The target is a bacterial transposase.

Target sequence: MAFEERVQILSEAEQDELYGPPAFTSADQRFFFSLNDKELAIAKSLRHRGQRYMLVVLLGYFKAKPVVLNPGFHQIKQDLKYVYQTVLPGPGCRPFNLTPKENERIYQRVFQLCNYQR

Starting nanobody binder, numbered sequentially rather than by an antibody scheme: EVQLVESGGGVVQPGRSLRLSCAASGFTLSYHRMHWVRQAPGKGLEWIGYIFVGGETDYNPSLKSLVTISRDDSTNTLYLQMNSLRAEDTAIYYCAKEALYDSDDDEPVRLDYWGKGTLVTVSS

Predicted structure:
Amino acid sequence: MAFEERVQILSEAEQDELYGPPAFTSADQRFFFSLNDKELAIAKSLRHRGQRYMLVVLLGYFKAKPVVLNPGFHQIKQDLKYVYQTVLPGPGCRPFNLTPKENERIYQRVFQLCNYQR
Amino acid sequence: EVQLVESGGGVVQPGRSLRLSCAASGFTLSYHRMHWVRQAPGKGLEWIGYIFVGGETDYNPSLKSLVTISRDDSTNTLYLQMNSLRAEDTAIYYCAKEALYDSDDDEPVRLDYWGKGTLVTVSS
């Protein structure tokens, strides 16, 4: 039983290591956040800028490890920065967290783009 | 170049069904949010609905029970199925492509390419 006691024992850093997004190097960012034409068009079809960036980030994480994540802004802000500087050049976004429904909708798109489920 | 060509319009009797087609060229239809919009005589544009990646759809609530949007990726063709047609469904029906969003802030929905439309006349 993962009692509340075990959650409270883990430091924030330890929780991030076990349950957080992958720690991408610069080479990982170049590899996993690259978009083909289909991925680029679908990302640019999202009406809200933060969701466009988040789709690219979550797609890249899923390519690296096929698990569903809902990371907080502070956990992914460096990867978001890479995306709005390099992949979808534009202004940044204010800190935000996805609601469970927003996260689910983004992953529906991720699953379709990653068409090759094992 | 992007082109959209609607077809399948004509004169139909009330209560009948009709399927409109929209042939797309110059882009891959399934990568974009695609809309059907109609304009009745003397009226403004009325949004019908859209289809997006994975078959995600959304519809004008007043029309939802009467219409279905679909597509065939192999022919790059968008469809509008309309059932139980009424005289008030007489309109020019357009297919339209939603614009891609770039670096700008969240923008109002824009439809950047339209077909010429196909006329549907529901007449007894």

All structures and binding effects here are computed predictions, and experiments might show something different.

## Mutant 1: positions 101 and 106

The binder with Y to W at position 101 and D to T at position 106, both in CDR3, is predicted to bind less avidly than the starting design, which remains the running best. W101 keeps the backbone hydrogen bond to target K44 but no longer rests against K44 or R52. T106 loses the aspartate's hydrogen bond to target H48. Either the bulkier ring or the missing bond could be responsible.

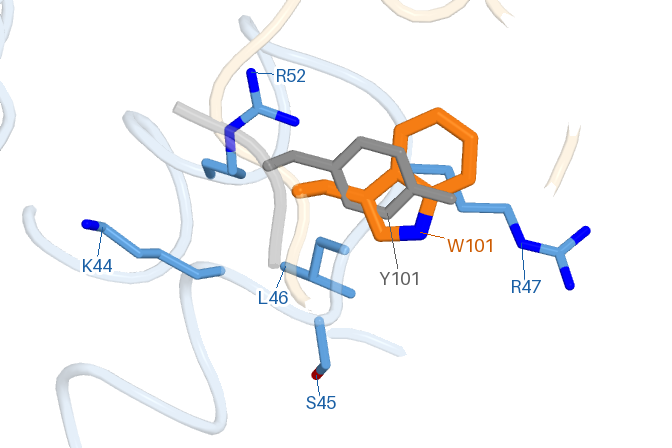
Y to W at position 101 near target K44 to R47 and R52, with the old side chain gray, the new one orange and target residues blue. Dashes in these pictures mark polar contacts in a single prediction; the discussion ignores those that don't recur across predictions.

## Mutant 2: position 53

With V to I at position 53, in CDR2, modelled binding rises. Valine touches target I42 and R109, while isoleucine touches I42 and Q112, and the binder's F52 now meets I42 too. The extra carbon probably improves the fit around this hydrophobic spot. This mutant becomes the running best.

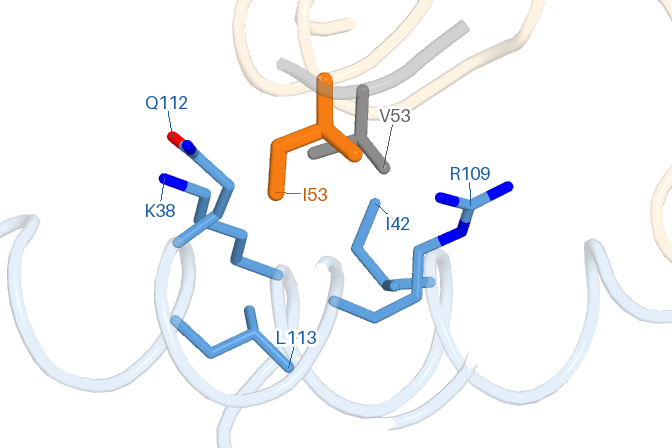
V to I at position 53, with target I42, R109 and Q112.

## Mutant 3: position 103

S to Q at position 103, in CDR3, seems to hurt predicted binding. Serine only grazes target R49, R52 and P91. Glutamine lies against target G90 and P91, and its backbone hydrogen-bonds to R49. These added contacts do not explain the decline, and S103 stays.

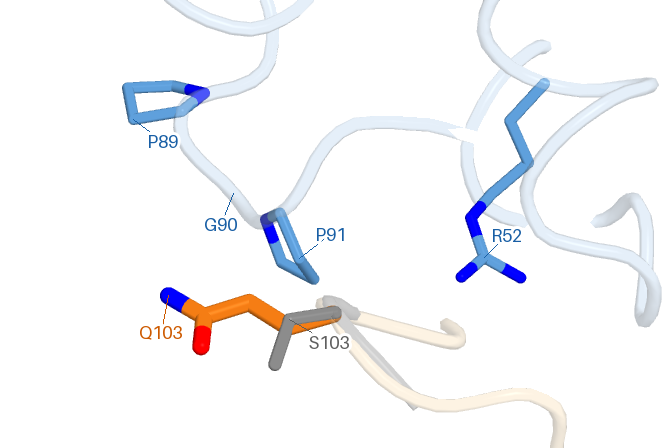
S to Q at position 103, with target R52, P89, G90 and P91.

## Mutant 4: positions 33 and 107

Against the running best, R to Y at position 33 in CDR1 plus E to D at position 107 in CDR3 lowers predicted affinity. Y33 trades arginine's hydrogen bond to the backbone of target S45 for one to target R109, which loses its salt bridge with binder E56. D107 gains a backbone hydrogen bond to target R47. Removing a positive charge near R109 sounds helpful, but the lost bonds may matter more. Neither mutation is kept.

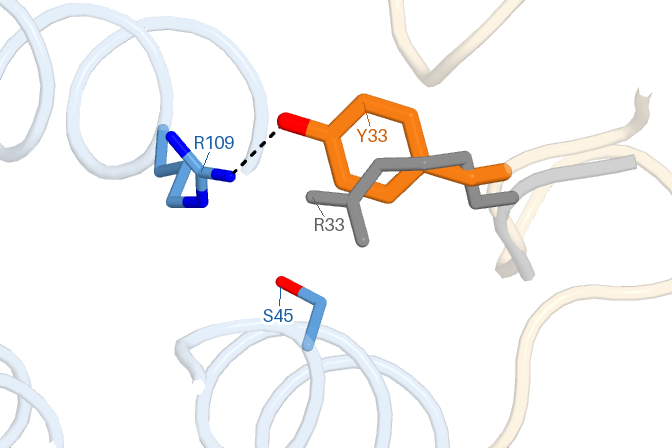
R to Y at position 33, with target S45 and R109.

## Mutant 5: positions 52 and 100

The binder with F to D at position 52 in CDR2 and L to Y at position 100 in CDR3 is expected to bind less avidly than the running best. D52 forms a salt bridge with target R109 but gives up the ring's broad contact with I42, S45 and R109. Y100 adds target S45 to leucine's contacts with A41 and K44. A charge pair may be a poor substitute for a well-seated ring, though the two effects are entangled. Both mutations are dropped.

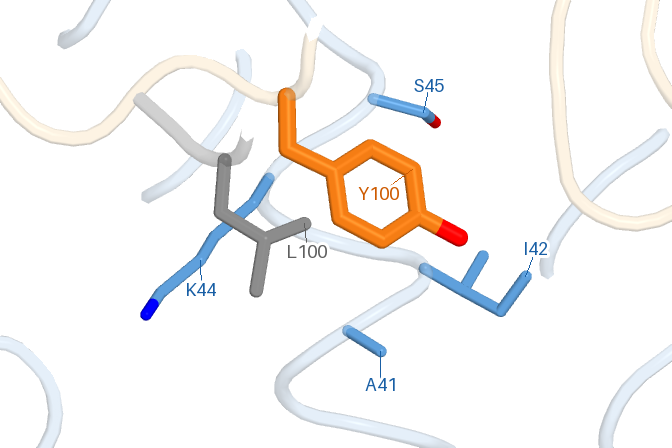
L to Y at position 100, with target A41, I42, K44 and S45.

## Mutant 6: position 100

With L to Y at position 100 alone, computed binding drops. Both side chains sit against target A41 and K44, but in the mutant, binder D105 loses its hold on target R49. The larger ring may displace the rest of CDR3, so that the cost appears several residues away. L100 stays.

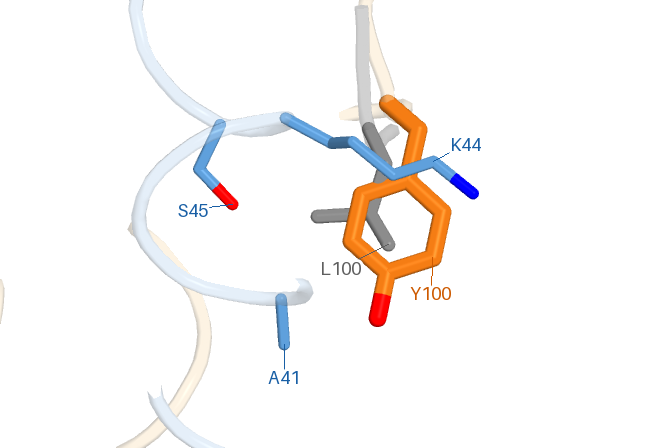
L to Y at position 100, with target A41, K44 and S45.

## Mutant 7: position 56

E to Y at position 56, in CDR2, seems roughly neutral for predicted binding. Glutamate forms salt bridges with target R105 and R109, whereas tyrosine finds no lasting partner. Those bridges may be worth little, or a new one between binder D104 and target R49 may compensate. The running best keeps E56.

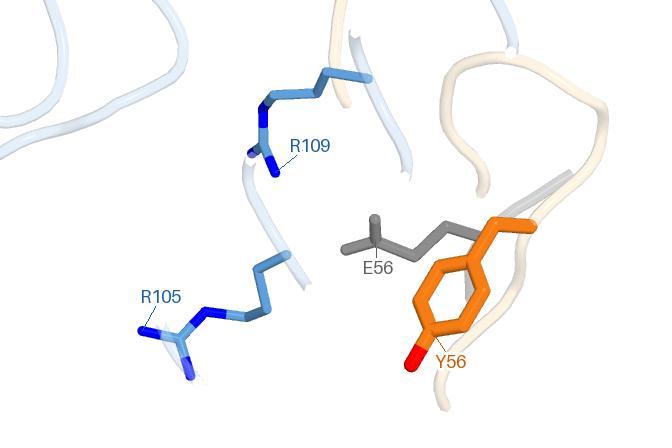
E to Y at position 56, with target R105 and R109.

## Mutant 8: position 102

Relative to the running best, D to N at position 102, in CDR3, lowers predicted affinity. Aspartate only brushes target R52 and P89, while asparagine hydrogen-bonds to target K44. A negative charge may be useful near these lysine and arginine side chains even without a steady bond. D102 stays.

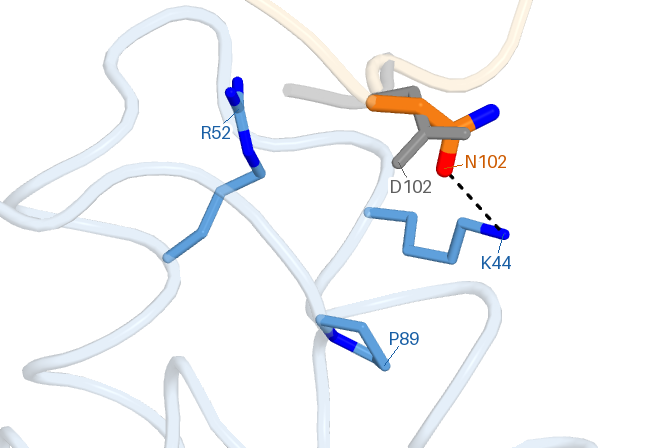
D to N at position 102, with target K44, R52 and P89.

## Mutant 9: positions 101 and 104

The binder with Y to F at position 101 and D to G at position 104, both in CDR3, is predicted to bind more avidly than the running best. F101 keeps the backbone bond to target K44, and its contacts spread from S45 and R47 to include K44, L46 and R52. G104 retains a backbone hydrogen bond to target R52, and binder D106 gains a salt bridge with target R47. Glycine permits unusual backbone angles, which may help the loop settle, but this pair cannot assign credit. Both mutations join I53 in the running best.

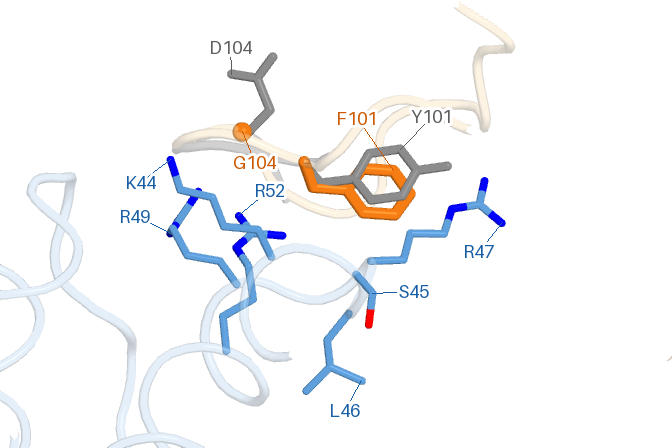
Y to F at position 101 and D to G at position 104, with target K44 to R47, R49 and R52.

## Mutant 10: positions 33 and 105

With R to M at position 33 in CDR1 and D to N at position 105 in CDR3, modelled binding drops sharply. In the running best, R33 and D105 hydrogen-bond to the target backbone at S45 and R49, respectively. The mutant cannot be placed reliably on the target, so its contacts are unknown and neither mutation can be singled out. Both are discarded.

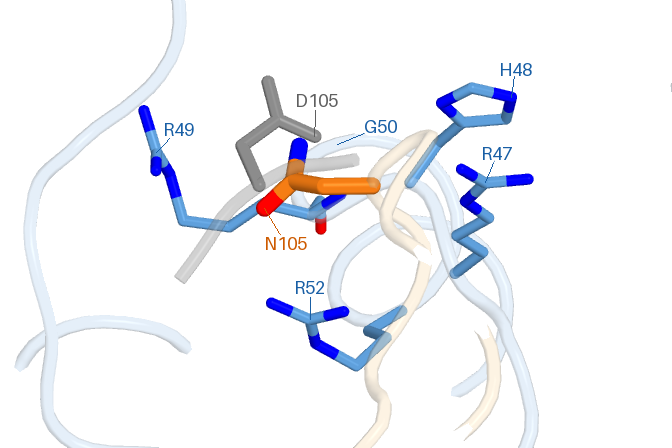
D to N at position 105, overlaid on the running best's pose, with target R47 to G50 and R52.

## Mutant 11: positions 100 and 102

L to Y at position 100 with D to S at position 102 seems to hurt predicted binding badly. Y100 still meets target A41 and K44, and S102 keeps a backbone bond to target R52. Further along CDR3, however, S103 and D106 lose their backbone bonds to target R49 and R47. Added bulk and lost charge may both unsettle the loop. The running best is unchanged.

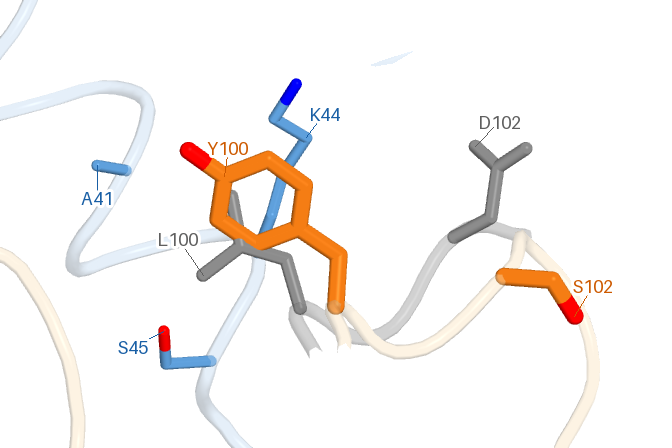
L to Y at position 100 and D to S at position 102, with target A41, K44 and S45.

## Mutant 12: position 53

With the running best as the baseline, I to V at position 53 greatly lowers predicted affinity. Valine reaches the same target residues, I42, R109 and Q112, yet binder D106 and E107 lose their bonds to target R47. Isoleucine's fuller fit may help position the whole binder. I53 stays.

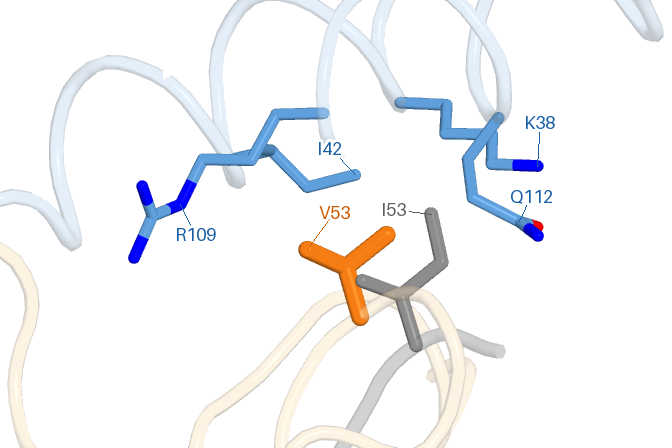
I to V at position 53, with target K38, I42, R109 and Q112.

## Mutant 13: position 31

The binder with Y to M at position 31, in CDR1, is expected to bind far less avidly than the running best. Tyrosine leans on target K38, and methionine touches D37 and A41 as well. Meanwhile, target R47 loses its salt bridge with binder D106 and its hydrogen bond with binder E107. A rigid ring may brace the binder better than a flexible chain does. Y31 stays.

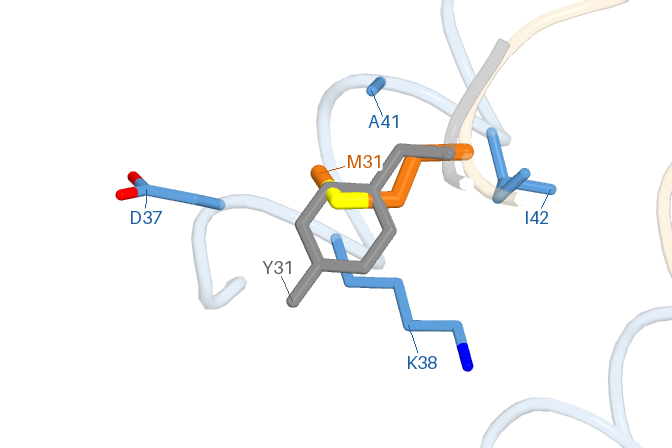
Y to M at position 31, with target D37, K38, A41 and I42.

## Mutant 14: positions 31 and 53

With Y to D at position 31 and I to T at position 53, computed binding falls steeply. No dependable bound structure emerges, so there are no new contacts to read. Smaller, more polar side chains plausibly fail to replace Y31 against target K38 and I53 against target I42, R109 and Q112. Neither mutation is kept.

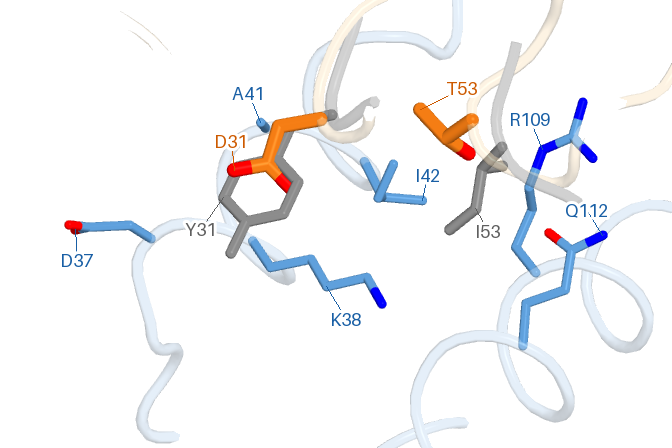
Y to D at position 31 and I to T at position 53, overlaid on the running best's pose, with target K38, I42, R109 and Q112.

## Mutant 15: positions 107 and 109

E to D at position 107 with V to S at position 109, both in CDR3, seems to hurt predicted binding severely. Binder V109 has no stable target partner, whereas S109 hydrogen-bonds to target R47. Binder residues 106 and 107 lose their backbone bonds to that arginine, as do 102 and 103 to target R52 and R49. The new bond may come at the expense of the loop's shape. Both mutations are dropped.

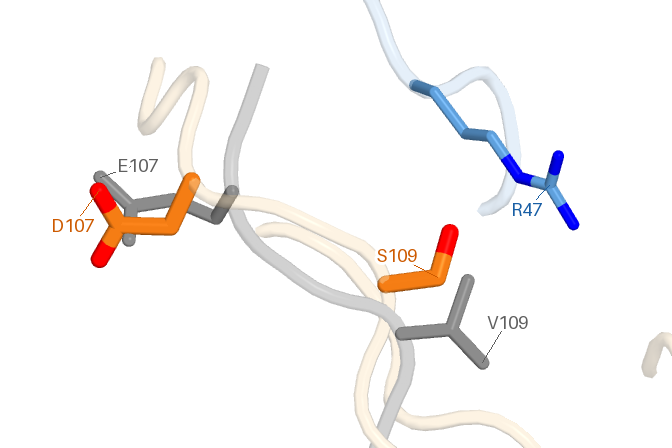
E to D at position 107 and V to S at position 109, with target R47.

## Mutant 16: positions 54 and 100

Compared with the running best, G to A at position 54 in CDR2 plus L to Y at position 100 lowers predicted affinity. Glycine skims target Q112, while alanine meets target Q108. Y100 keeps leucine's partners, but binder D106 loses its bonds to target R47. This echoes the CDR3 disturbance seen with Y100 alone, leaving alanine's own effect uncertain. Neither is carried forward.

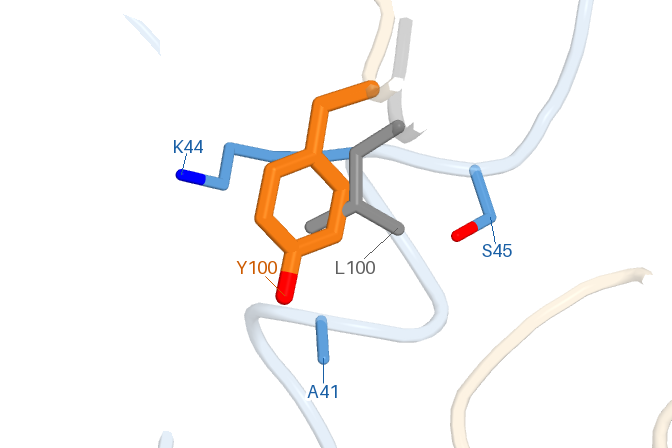
L to Y at position 100, with target A41, K44 and S45.

## Mutant 17: position 107

The binder with E to D at position 107 alone is predicted to bind about as avidly as the running best. Either residue bonds to target R47 through its backbone, so side-chain length probably matters little. Binder D106 exchanges its salt bridge with R47 for hydrogen bonds to target R47 and H48. Suspicion therefore shifts to S109 in mutant 15 and, less directly, Y33 in mutant 4. E107 stays.

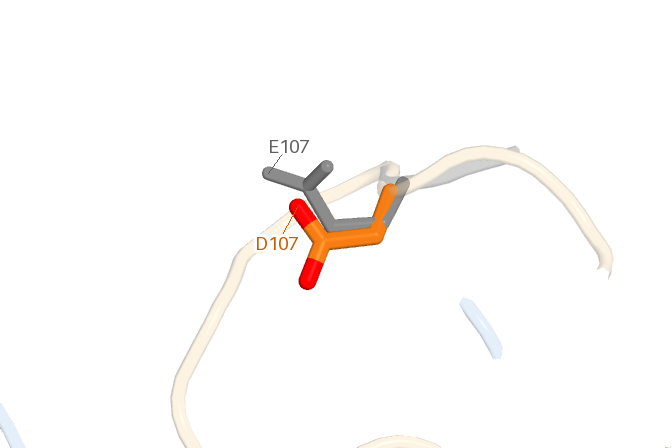
E to D at position 107, with no target residue near enough to draw.

## Mutant 18: position 104

With G to D at position 104, modelled binding drops sharply. The backbone bond to target R52 persists, and binder D102 even gains a salt bridge with target K44, so contacts do not explain the loss. Since F101 is still present, this reversal suggests that glycine drives the gain in mutant 9, perhaps through backbone freedom. G104 stays.

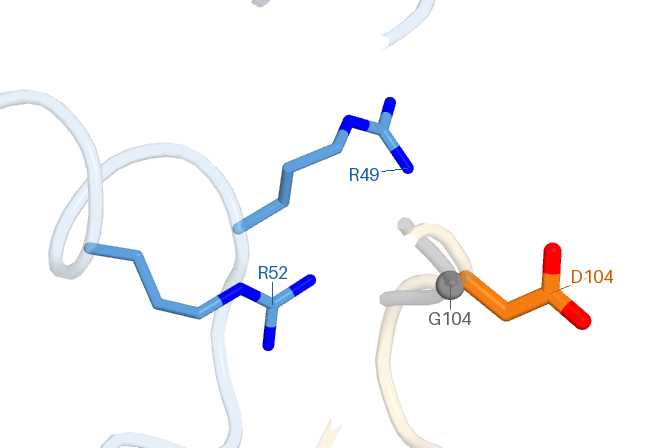
G to D at position 104, with target R49 and R52.

## What this target wants

The overall best is mutant 9, which is predicted to bind far better than the start. It carries V to I at position 53, Y to F at position 101 and D to G at position 104.

Final sequence: EVQLVESGGGVVQPGRSLRLSCAASGFTLSYHRMHWVRQAPGKGLEWIGYIFIGGETDYNPSLKSLVTISRDDSTNTLYLQMNSLRAEDTAIYYCAKEALFDSGDDEPVRLDYWGKGTLVTVSS

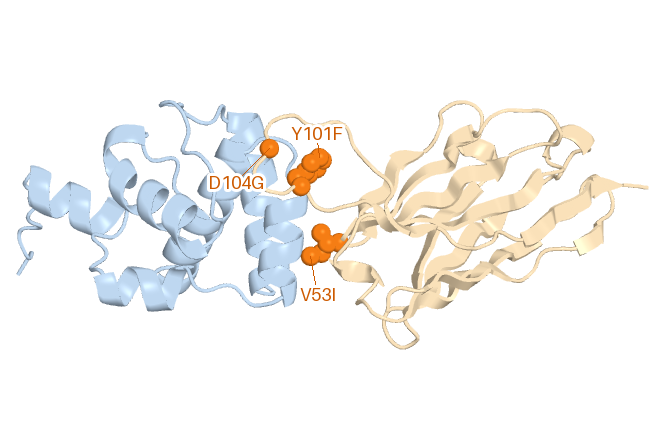
The final complex, with the target pale blue, the binder pale orange and side chains that differ from the start as orange spheres.

The predictions favor aromatic and hydrophobic side chains against the target's helices: binder Y31 on target K38, binder F52 and I53 around target I42 and R109, and binder L100 against target A41 and K44. Size matters, with isoleucine preferred to valine at 53 and leucine to tyrosine at 100. Binder R33, which bonds to the backbone of target S45, appears worth keeping despite the positive charge nearby.

They also favor a CDR3 whose backbone can hydrogen-bond to target K44, R47, R49 and R52. That loop does best with glycine at 104 and aspartate at 102. Phenylalanine at 101, aspartates at 105 and 106 and valine at 109 suit it too, though that evidence comes from paired mutations. Binder positions 56 and 107 tolerate the single changes tried.

The changes to avoid, by these predictions, are extra bulk at 100, loss of the ring at 31, and small polar residues at the hydrophobic contacts. Neither an added acid near this arginine-rich surface nor an extra local contact reliably helps, particularly when the backbone bonds of CDR3 are lost along the way.